Mutating a minibinder against an HTH gntR-type domain-containing protein

The target is an HTH gntR-type domain-containing protein, possibly just one domain of it.

Target sequence: MNIIISNSSQDPIYVQIRKQLSQLILNGGLKGGDQLPSIRSLAKELQISVITTKRAYEELEKEGYIETVAGKGTYVSRKNNELLKEQRLRLLESKVEELVNESKVLQLSLEDLQQMIACLYKGE

Starting binder: SVEDIIDLLEEVLSMLRAYREGRMSPQNIVEQAELLKDFALRLRFDDPEDFRKIEEVINALARQDLTEEEIERYRREIEALLEKYRRIRAQ

The predicted pose of the binder on its target:
């Protein structure tokens, strides 16, 4: 499992882990039912804190990507990729709604908002 | 749990070292400190003075105004707590 941690990224380390694992699950690099390393094993492998790794797994589980089975470990969810993608799209739509509402509070025009989105999308 | 408290203490020590050595950006220090504070608040401490000491160190790291003397004092305090909780775990 290839997880790359960057200390220079704008994202916190737990977000970097969450993004990379969710992407592997969505693109089929990790399949439903696959066992993930334990929190302590992954933290040791990545040379990061157990607390950071625990937070990443908690977020992935909340979002439906992984499941913890008591006494057995942590596994990739058996939900199919289309269901997971639909759930992710709904979360994205909710974030866009929040963005639009905040932009109206700040009195940004649609054009201003489109410019901001274009810059961020290209500057990743 | 005692294991969670030990995990927290080990990470606070790691942050003190990284701060002294200049290995974390100011933004990363704040983000990690907030993560640790959230984690610490979910823990139950039998001795509330232990929580207060840990919280003080985390807050000081977030302000990023530590002198070398303060870093060393906090390191010793956290190491003493770590030894205490490792002993408790061994029972």
């Amino acid at each position: 499992m290839n997880i790359i941690i960057s200390n220079s990224s704008q994202d916190p380390i737990y977000v970097q882990i969450r993004k990379q694992l969710s992407q592997l699950i969505l693109n089929g690099g990790l399949k439903g039912g696959d066992q993930l390393p334990s929190i302590r094993s992954l933290a040791k492998e990545l040379q990061i804190s157990v607390i950071t790794t625990k937070r990443a797994y908690e977020e992935l589980e909340k979002e439906g990507y992984i499941e913890t089975v008591a006494g057995k470990g942590t596994y990739v969810s058996r939900k199919n990729n289309e269901l997971l993608k639909e759930q992710r799209l709904r979360l994205l739509e909710s974030k866009v709604e929040e963005l639009v509402n905040e932009s109206k509070v700040l009195q940004l025009s649609l054009e201003d908002l489109q410019q901001m989105i274009a810059c961020l999308y290209k500057g990743e | 749990s005692v294991e969670d408290i030990i995990d927290l203490l080990e990470e606070v020590l790691s942050m003190l070292r990284a701060y002294r050595e200049g290995r974390m950006s100011p933004q990363n220090i704040v983000e990690q400190a907030e993560l640790l504070k959230d984690f610490a608040l979910r823990l139950r401490f039998d001795d509330p003075e232990d929580f207060r000491k840990i919280e003080e160190v985390i807050n000081a790291l977030a302000r990023q105004d530590l002198t070398e003397e303060e870093i060393e004092r906090y390191r010793r305090e956290i190491e003493a707590l770590l030894e205490k909780y490792r002993r408790i775990r061994a029972q």

All structures and binding effects here come from computation, not experiment.

The first candidate was Arg42Ile, and the predicted call was much weaker binding. Arg42, on the binder's second helix, had formed a salt bridge with target Glu58. Isoleucine has no charge to offer that carboxylate, and the mutant could not be placed on the target with confidence. The starting binder remained the working design.

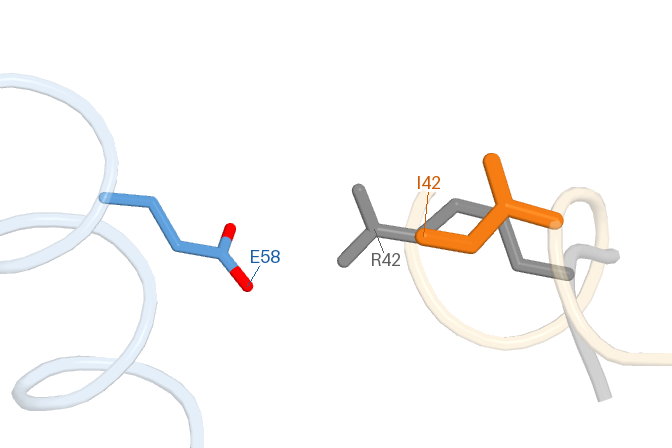
Arg42Ile near target Glu58, with the old side chain in gray, the new one in orange and the target in blue. Here and below, any dashes link polar atoms that lie close in one sampled model; the text goes by what most predictions agree on, which may be fewer bonds.

When Glu11Asp, Glu31Trp, Leu35Met and Leu36Ile were applied together, predicted binding went up. On the first helix, the shorter Asp11 kept its packing on target Ser49, added a hydrogen bond to it and touched Ile51. On the second, Glu31 had only grazed the target loop, whereas tryptophan's broad ring lay against Gln10, Asp11 and Pro12 there. Met35 added target Tyr14 to leucine's contacts with Ile51, Thr52 and Arg55, and Ile36 stayed on Ile51. No single mutation could take the credit, and all four entered the working design.

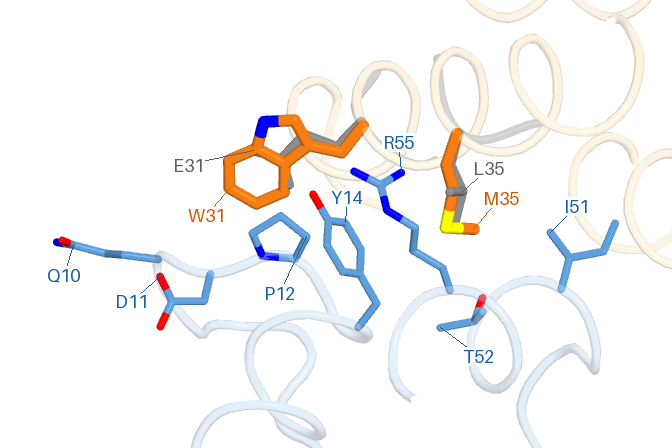
Leu35Met and Glu31Trp with target Gln10, Asp11, Pro12, Tyr14, Ile51, Thr52 and Arg55.

Summed up briefly, the prediction for Glu3Gln, Asp4Arg, Met35Phe and Ile36Val was far worse. Binder Glu3 and Asp4 had paired with target Arg40 and Lys54, so this removed two complementary charges and put a positive one near the lysine. It also swapped flexible Met35 for a rigid ring and shortened residue 36, both beside target Ile51. No reliable pose emerged, leaving the cause unresolved.

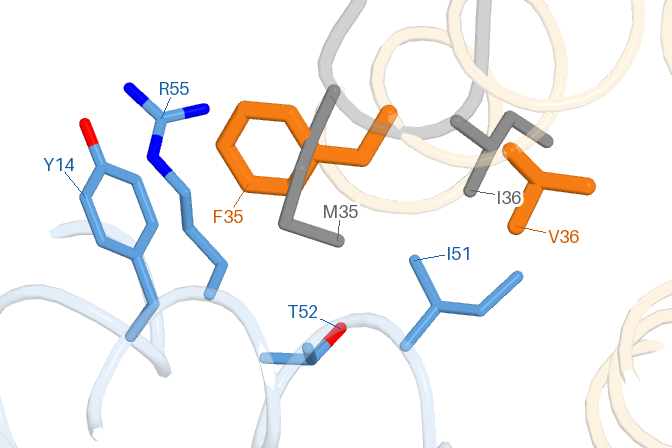
Met35Phe and Ile36Val with target Tyr14, Ile51, Thr52 and Arg55.

Against the target, Asp7Val made for a much worse predicted binder. Asp7, on the first helix, had bridged to target Arg40 and packed on Val50, and valine kept only the packing. Binder Glu10 picked up Arg40 and binder Asp11 gained contacts with Val50, but Leu8 left target Ile51, while Asn28 and Gln32 lost their hydrogen bonds to the target. The replacement salt bridge apparently could not make up for these losses.

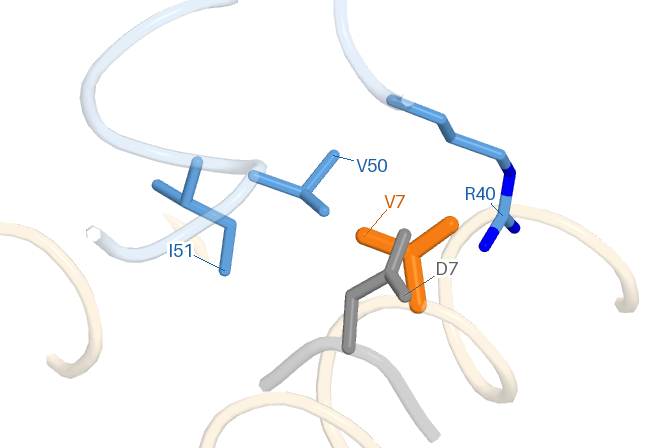
Asp7Val with target Arg40, Val50 and Ile51.

Next came Asp11Glu, Trp31Leu, Met35Asp and Phe39Met, for which the predicted call was sharply reduced binding. The original residues had covered the target's Pro12 loop, Ser49 and the patch around Ile51, with Phe39 on Ile51 and Lys54. Losing two aromatics and putting a charge against a hydrophobic patch were plausible costs, but there was no trustworthy pose to check them against.

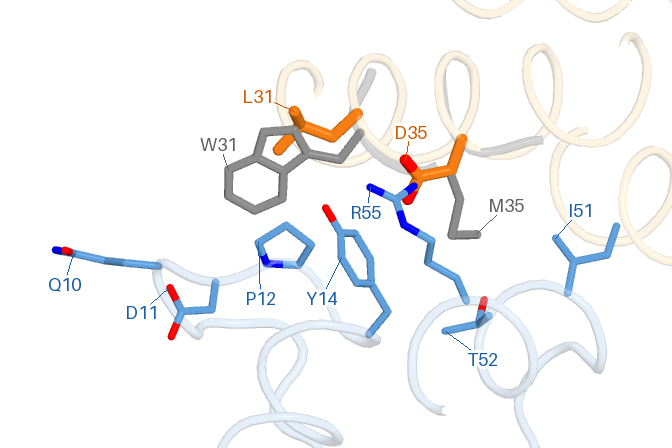
Met35Asp and Trp31Leu, laid onto the earlier design's pose, with target Gln10, Asp11, Pro12, Tyr14, Ile51, Thr52 and Arg55.

With Asp4Ser, Trp31Val, Met35Leu and Ile36Leu applied, expected binding dropped steeply. Ser4 lost the salt bridge to target Lys54, Val31 reached only Pro12, and Leu35 held Tyr14 and Arg55 but let go of Ile51 and Thr52. Leu36 still touched Ile51. The hydrogen bonds from binder Asn28 and Gln32 also disappeared, so the losses were too widespread to pin on one mutation.

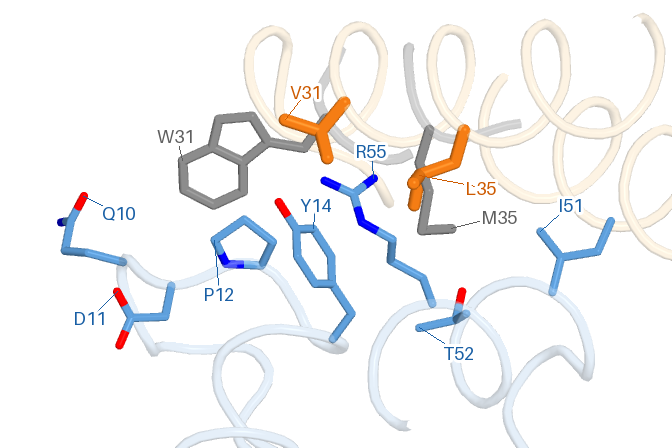
Met35Leu and Trp31Val with target Gln10, Asp11, Pro12, Tyr14, Ile51, Thr52 and Arg55.

In a word, the forecast for Trp31Tyr was worse. Tyrosine still packed on target Pro12 but missed Gln10 and Asp11. Being aromatic was apparently not enough, and this single mutation suggested that the larger indole surface mattered for covering the loop.

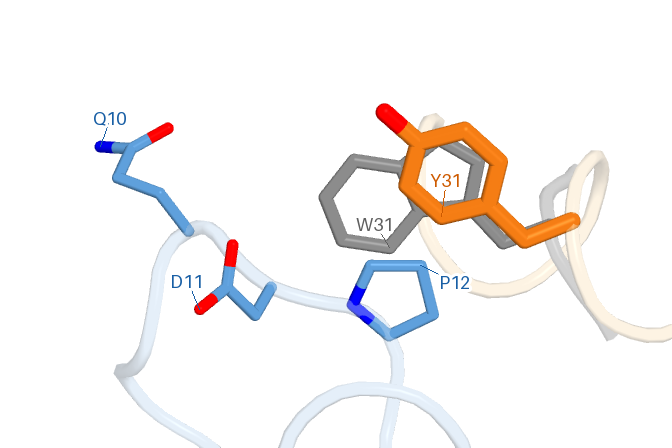
Trp31Tyr with target Gln10, Asp11 and Pro12.

Arg42Ser made for a weaker binder in the model. Serine was too short to keep any steady target contact, so the Glu58 salt bridge went, and binder Met35 also slipped off target Tyr14. The setback was smaller than with isoleucine in the starting binder, but both results pointed to a need for a long, positive side chain here.

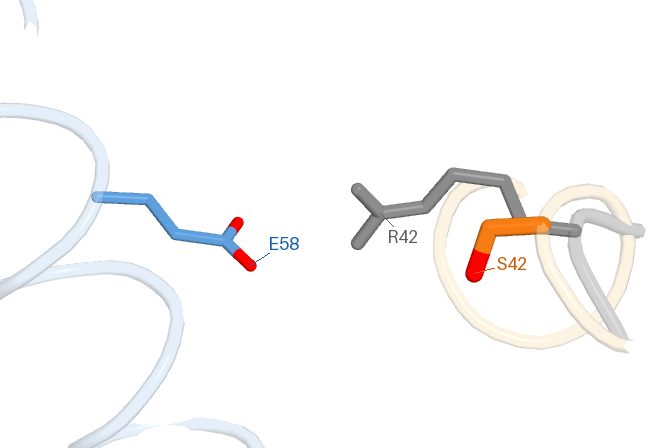
Arg42Ser with target Glu58.

For Asn28Gln, the predicted call was enhanced binding. Asn28, early in the second helix, had hydrogen-bonded to the backbone of target Asn7. Glutamine packed on Asn7 instead and bonded to the backbone of target Ser9 and Asp11. One extra methylene probably let the amide reach better-placed partners along the loop. Gln28 joined the working design.

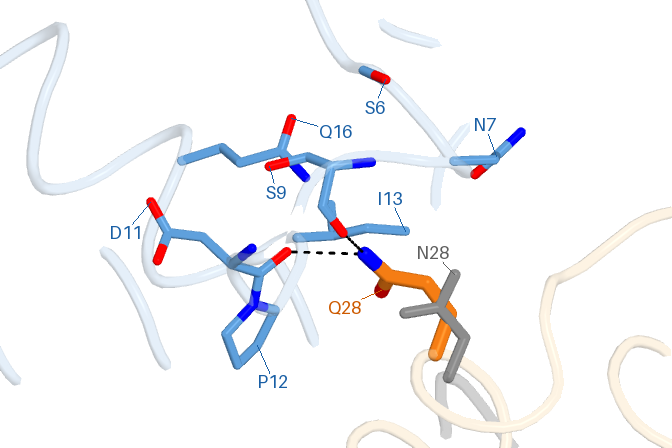
Asn28Gln with target Ser6, Asn7, Ser9, Asp11, Pro12, Ile13 and Gln16.

When Asp7Asn was applied, computed binding went down. Asparagine packed on target Val50 and Ile51 but gave up the Arg40 salt bridge, and binder Asp11 lost its contact with Ile51. Because asparagine is nearly the same shape as aspartate, the missing charge was the likeliest explanation.

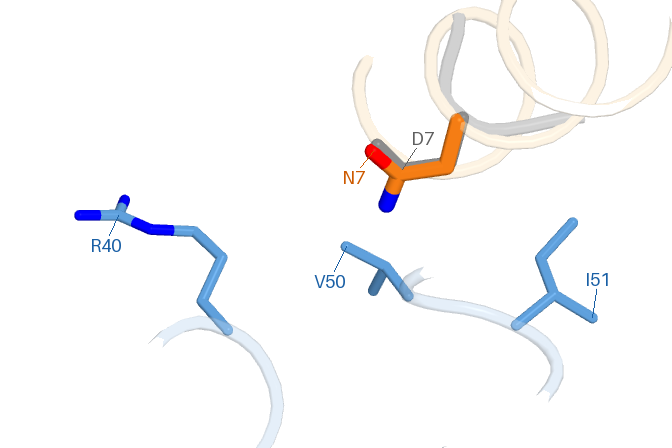
Asp7Asn with target Arg40, Val50 and Ile51.

The short verdict on Gln32Glu was far worse, as modelled. This second-helix residue kept its hydrogen bond to target Thr52 and even gained packing on Ile13, so the contacts did not explain the drop. One possibility was the cost of partly burying a charge where a neutral amide had been.

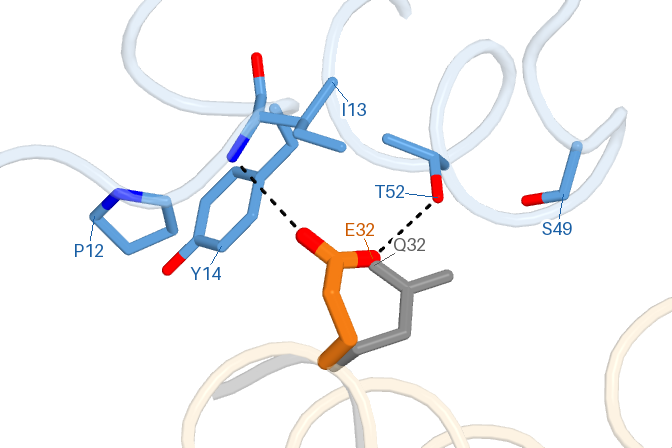
Gln32Glu with target Pro12, Ile13, Tyr14, Ser49 and Thr52.

Against the target, Ile36Ala made for a better predicted binder. Isoleucine had packed on target Ile51, which alanine hardly reached, and binder Leu8 lost that contact too. In exchange, binder Asp38 formed a salt bridge with target Arg55, and Glu3 packed against Arg40. The small, helix-friendly residue may have let the binder settle into a position that suited these partners. Ala36 was carried into the working design.

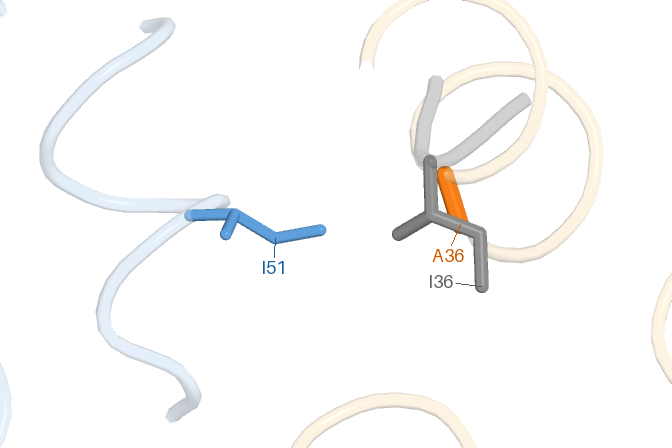
Ile36Ala with target Ile51.

Then came Phe39Asn, with a predicted call of greatly reduced binding. Phe39, on the second helix, had spanned target Ile51 and Lys54, while asparagine touched only Ile51. A small polar amide was probably a poor substitute for a ring that could cover both the isoleucine and the lysine's hydrocarbon stem.

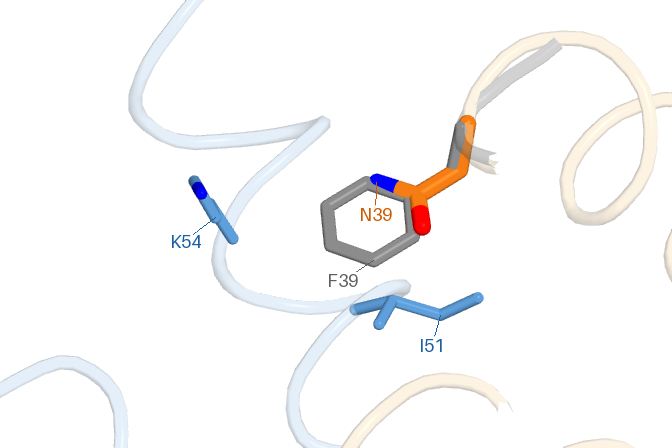
Phe39Asn with target Ile51 and Lys54.

With Phe39Ile applied, predicted binding fell a long way. Isoleucine lost target Lys54 and only brushed Ile51, and the salt bridge from binder Asp38 to target Arg55 broke. Hydrophobicity alone did not seem to suffice, perhaps because the short, beta-branched side chain lacked the reach.

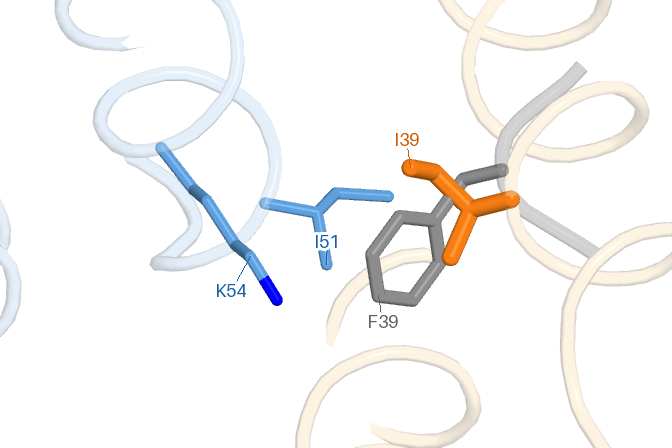
Phe39Ile with target Ile51 and Lys54.

Taken together, Asp11Leu, Trp31Ile, Met35Leu and Arg63Gly came out far worse in the prediction. Leu11 kept the packing on target Ser49 and Ile51 but could not hydrogen-bond, Ile31 touched only Pro12, and Leu35 only Ile51. Position 63, on the third helix, had no steady target contact either way. Binder Asp7 and Leu8 gained packing on Ile51, but Asp4 lost its bridge to target Lys54 and Gln32 its bonds to Ser49 and Thr52. Individual contributions could not be separated.

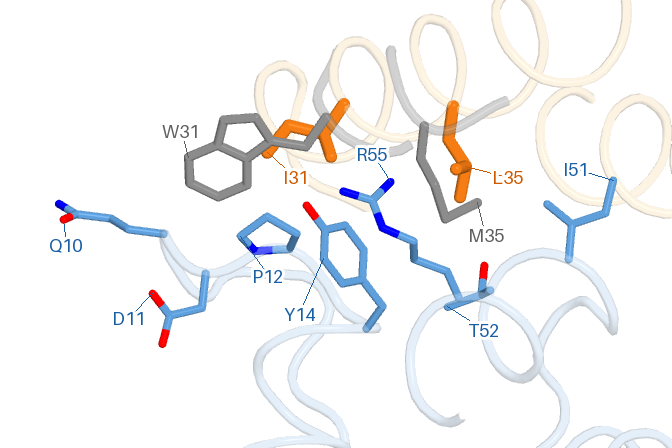
Met35Leu and Trp31Ile with target Gln10, Asp11, Pro12, Tyr14, Ile51, Thr52 and Arg55.

Asp7Pro made for a poorer binder by the calculation. Proline stayed on target Val50, but both residue 7 and binder Glu3 lost their hold on Arg40. Proline may also have strained the first helix, though the loss it shared with valine and asparagine was the negative charge.

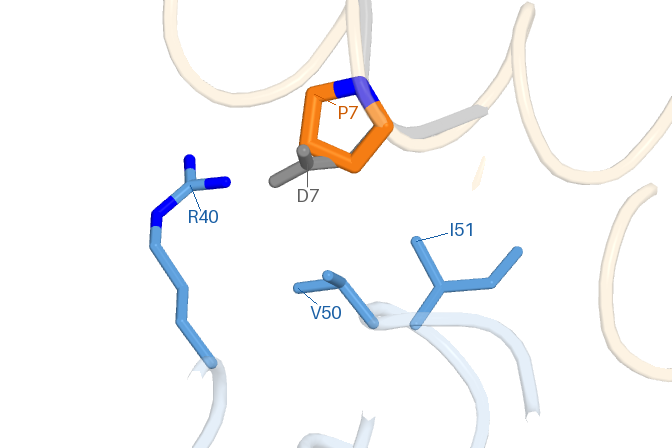
Asp7Pro with target Arg40, Val50 and Ile51.

For Phe39Leu, the predicted call was reduced binding. Leucine kept the packing on target Ile51 and cost less than asparagine or isoleucine had. Like them it missed Lys54, which suggested that phenylalanine's advantage lay in spanning both residues.

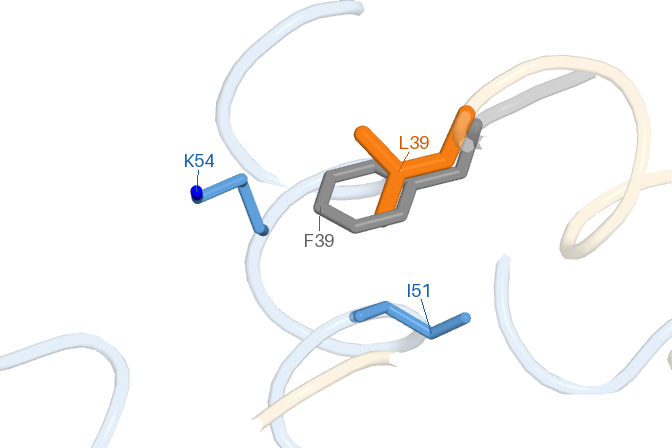
Phe39Leu with target Ile51 and Lys54.

The best design overall was the one reached with Ile36Ala. Relative to the start it carried Glu11Asp, Asn28Gln, Glu31Trp, Leu35Met and Leu36Ala, and it was predicted to bind far better, with a confidently modelled interface.

Final binder: SVEDIIDLLEDVLSMLRAYREGRMSPQQIVWQAEMAKDFALRLRFDDPEDFRKIEEVINALARQDLTEEEIERYRREIEALLEKYRRIRAQ

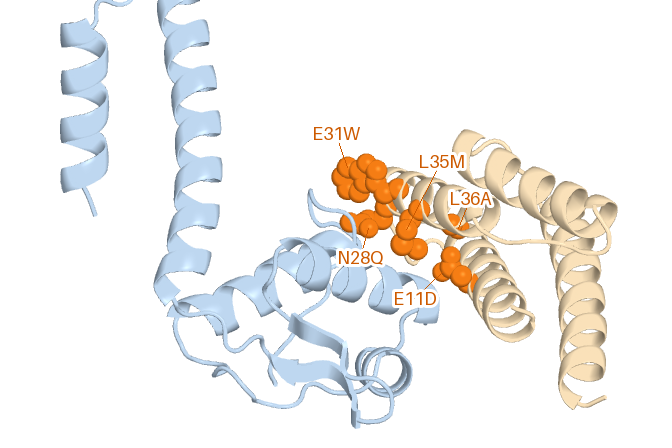
The whole final complex, with the target in pale blue, the binder in pale orange and the side chains that differ from the start as orange spheres.

For this target, the predictions favored a hydrophobic center around its Ile51, supplied by binder Phe39 and Met35, with a small alanine at 36. Along the target loop from Asn7 to Pro12, they favored a broad tryptophan at 31 and glutamine at 28 to reach the backbone, with binder Met24 and Ser25 also contacting Asn7. Neutral Gln32 and short Asp11 on the binder provided hydrogen bonds to target Ser49, and Gln32 to Thr52 as well.

Around that center, the favored design matched charges: binder Glu3 and Asp7 to target Arg40, Asp4 to Lys54, Asp38 to Arg55, and Arg42 to Glu58. Support was firmest at binder positions 7, 28, 31, 32, 36, 39 and 42, which were mutated singly, while 3, 4, 11 and 35 changed only in groups and 24, 25 and 38 not at all. The predictions argued against removing the charge at 7 or 42, adding a negative one at 32, or shrinking the aromatics at 31 and 39.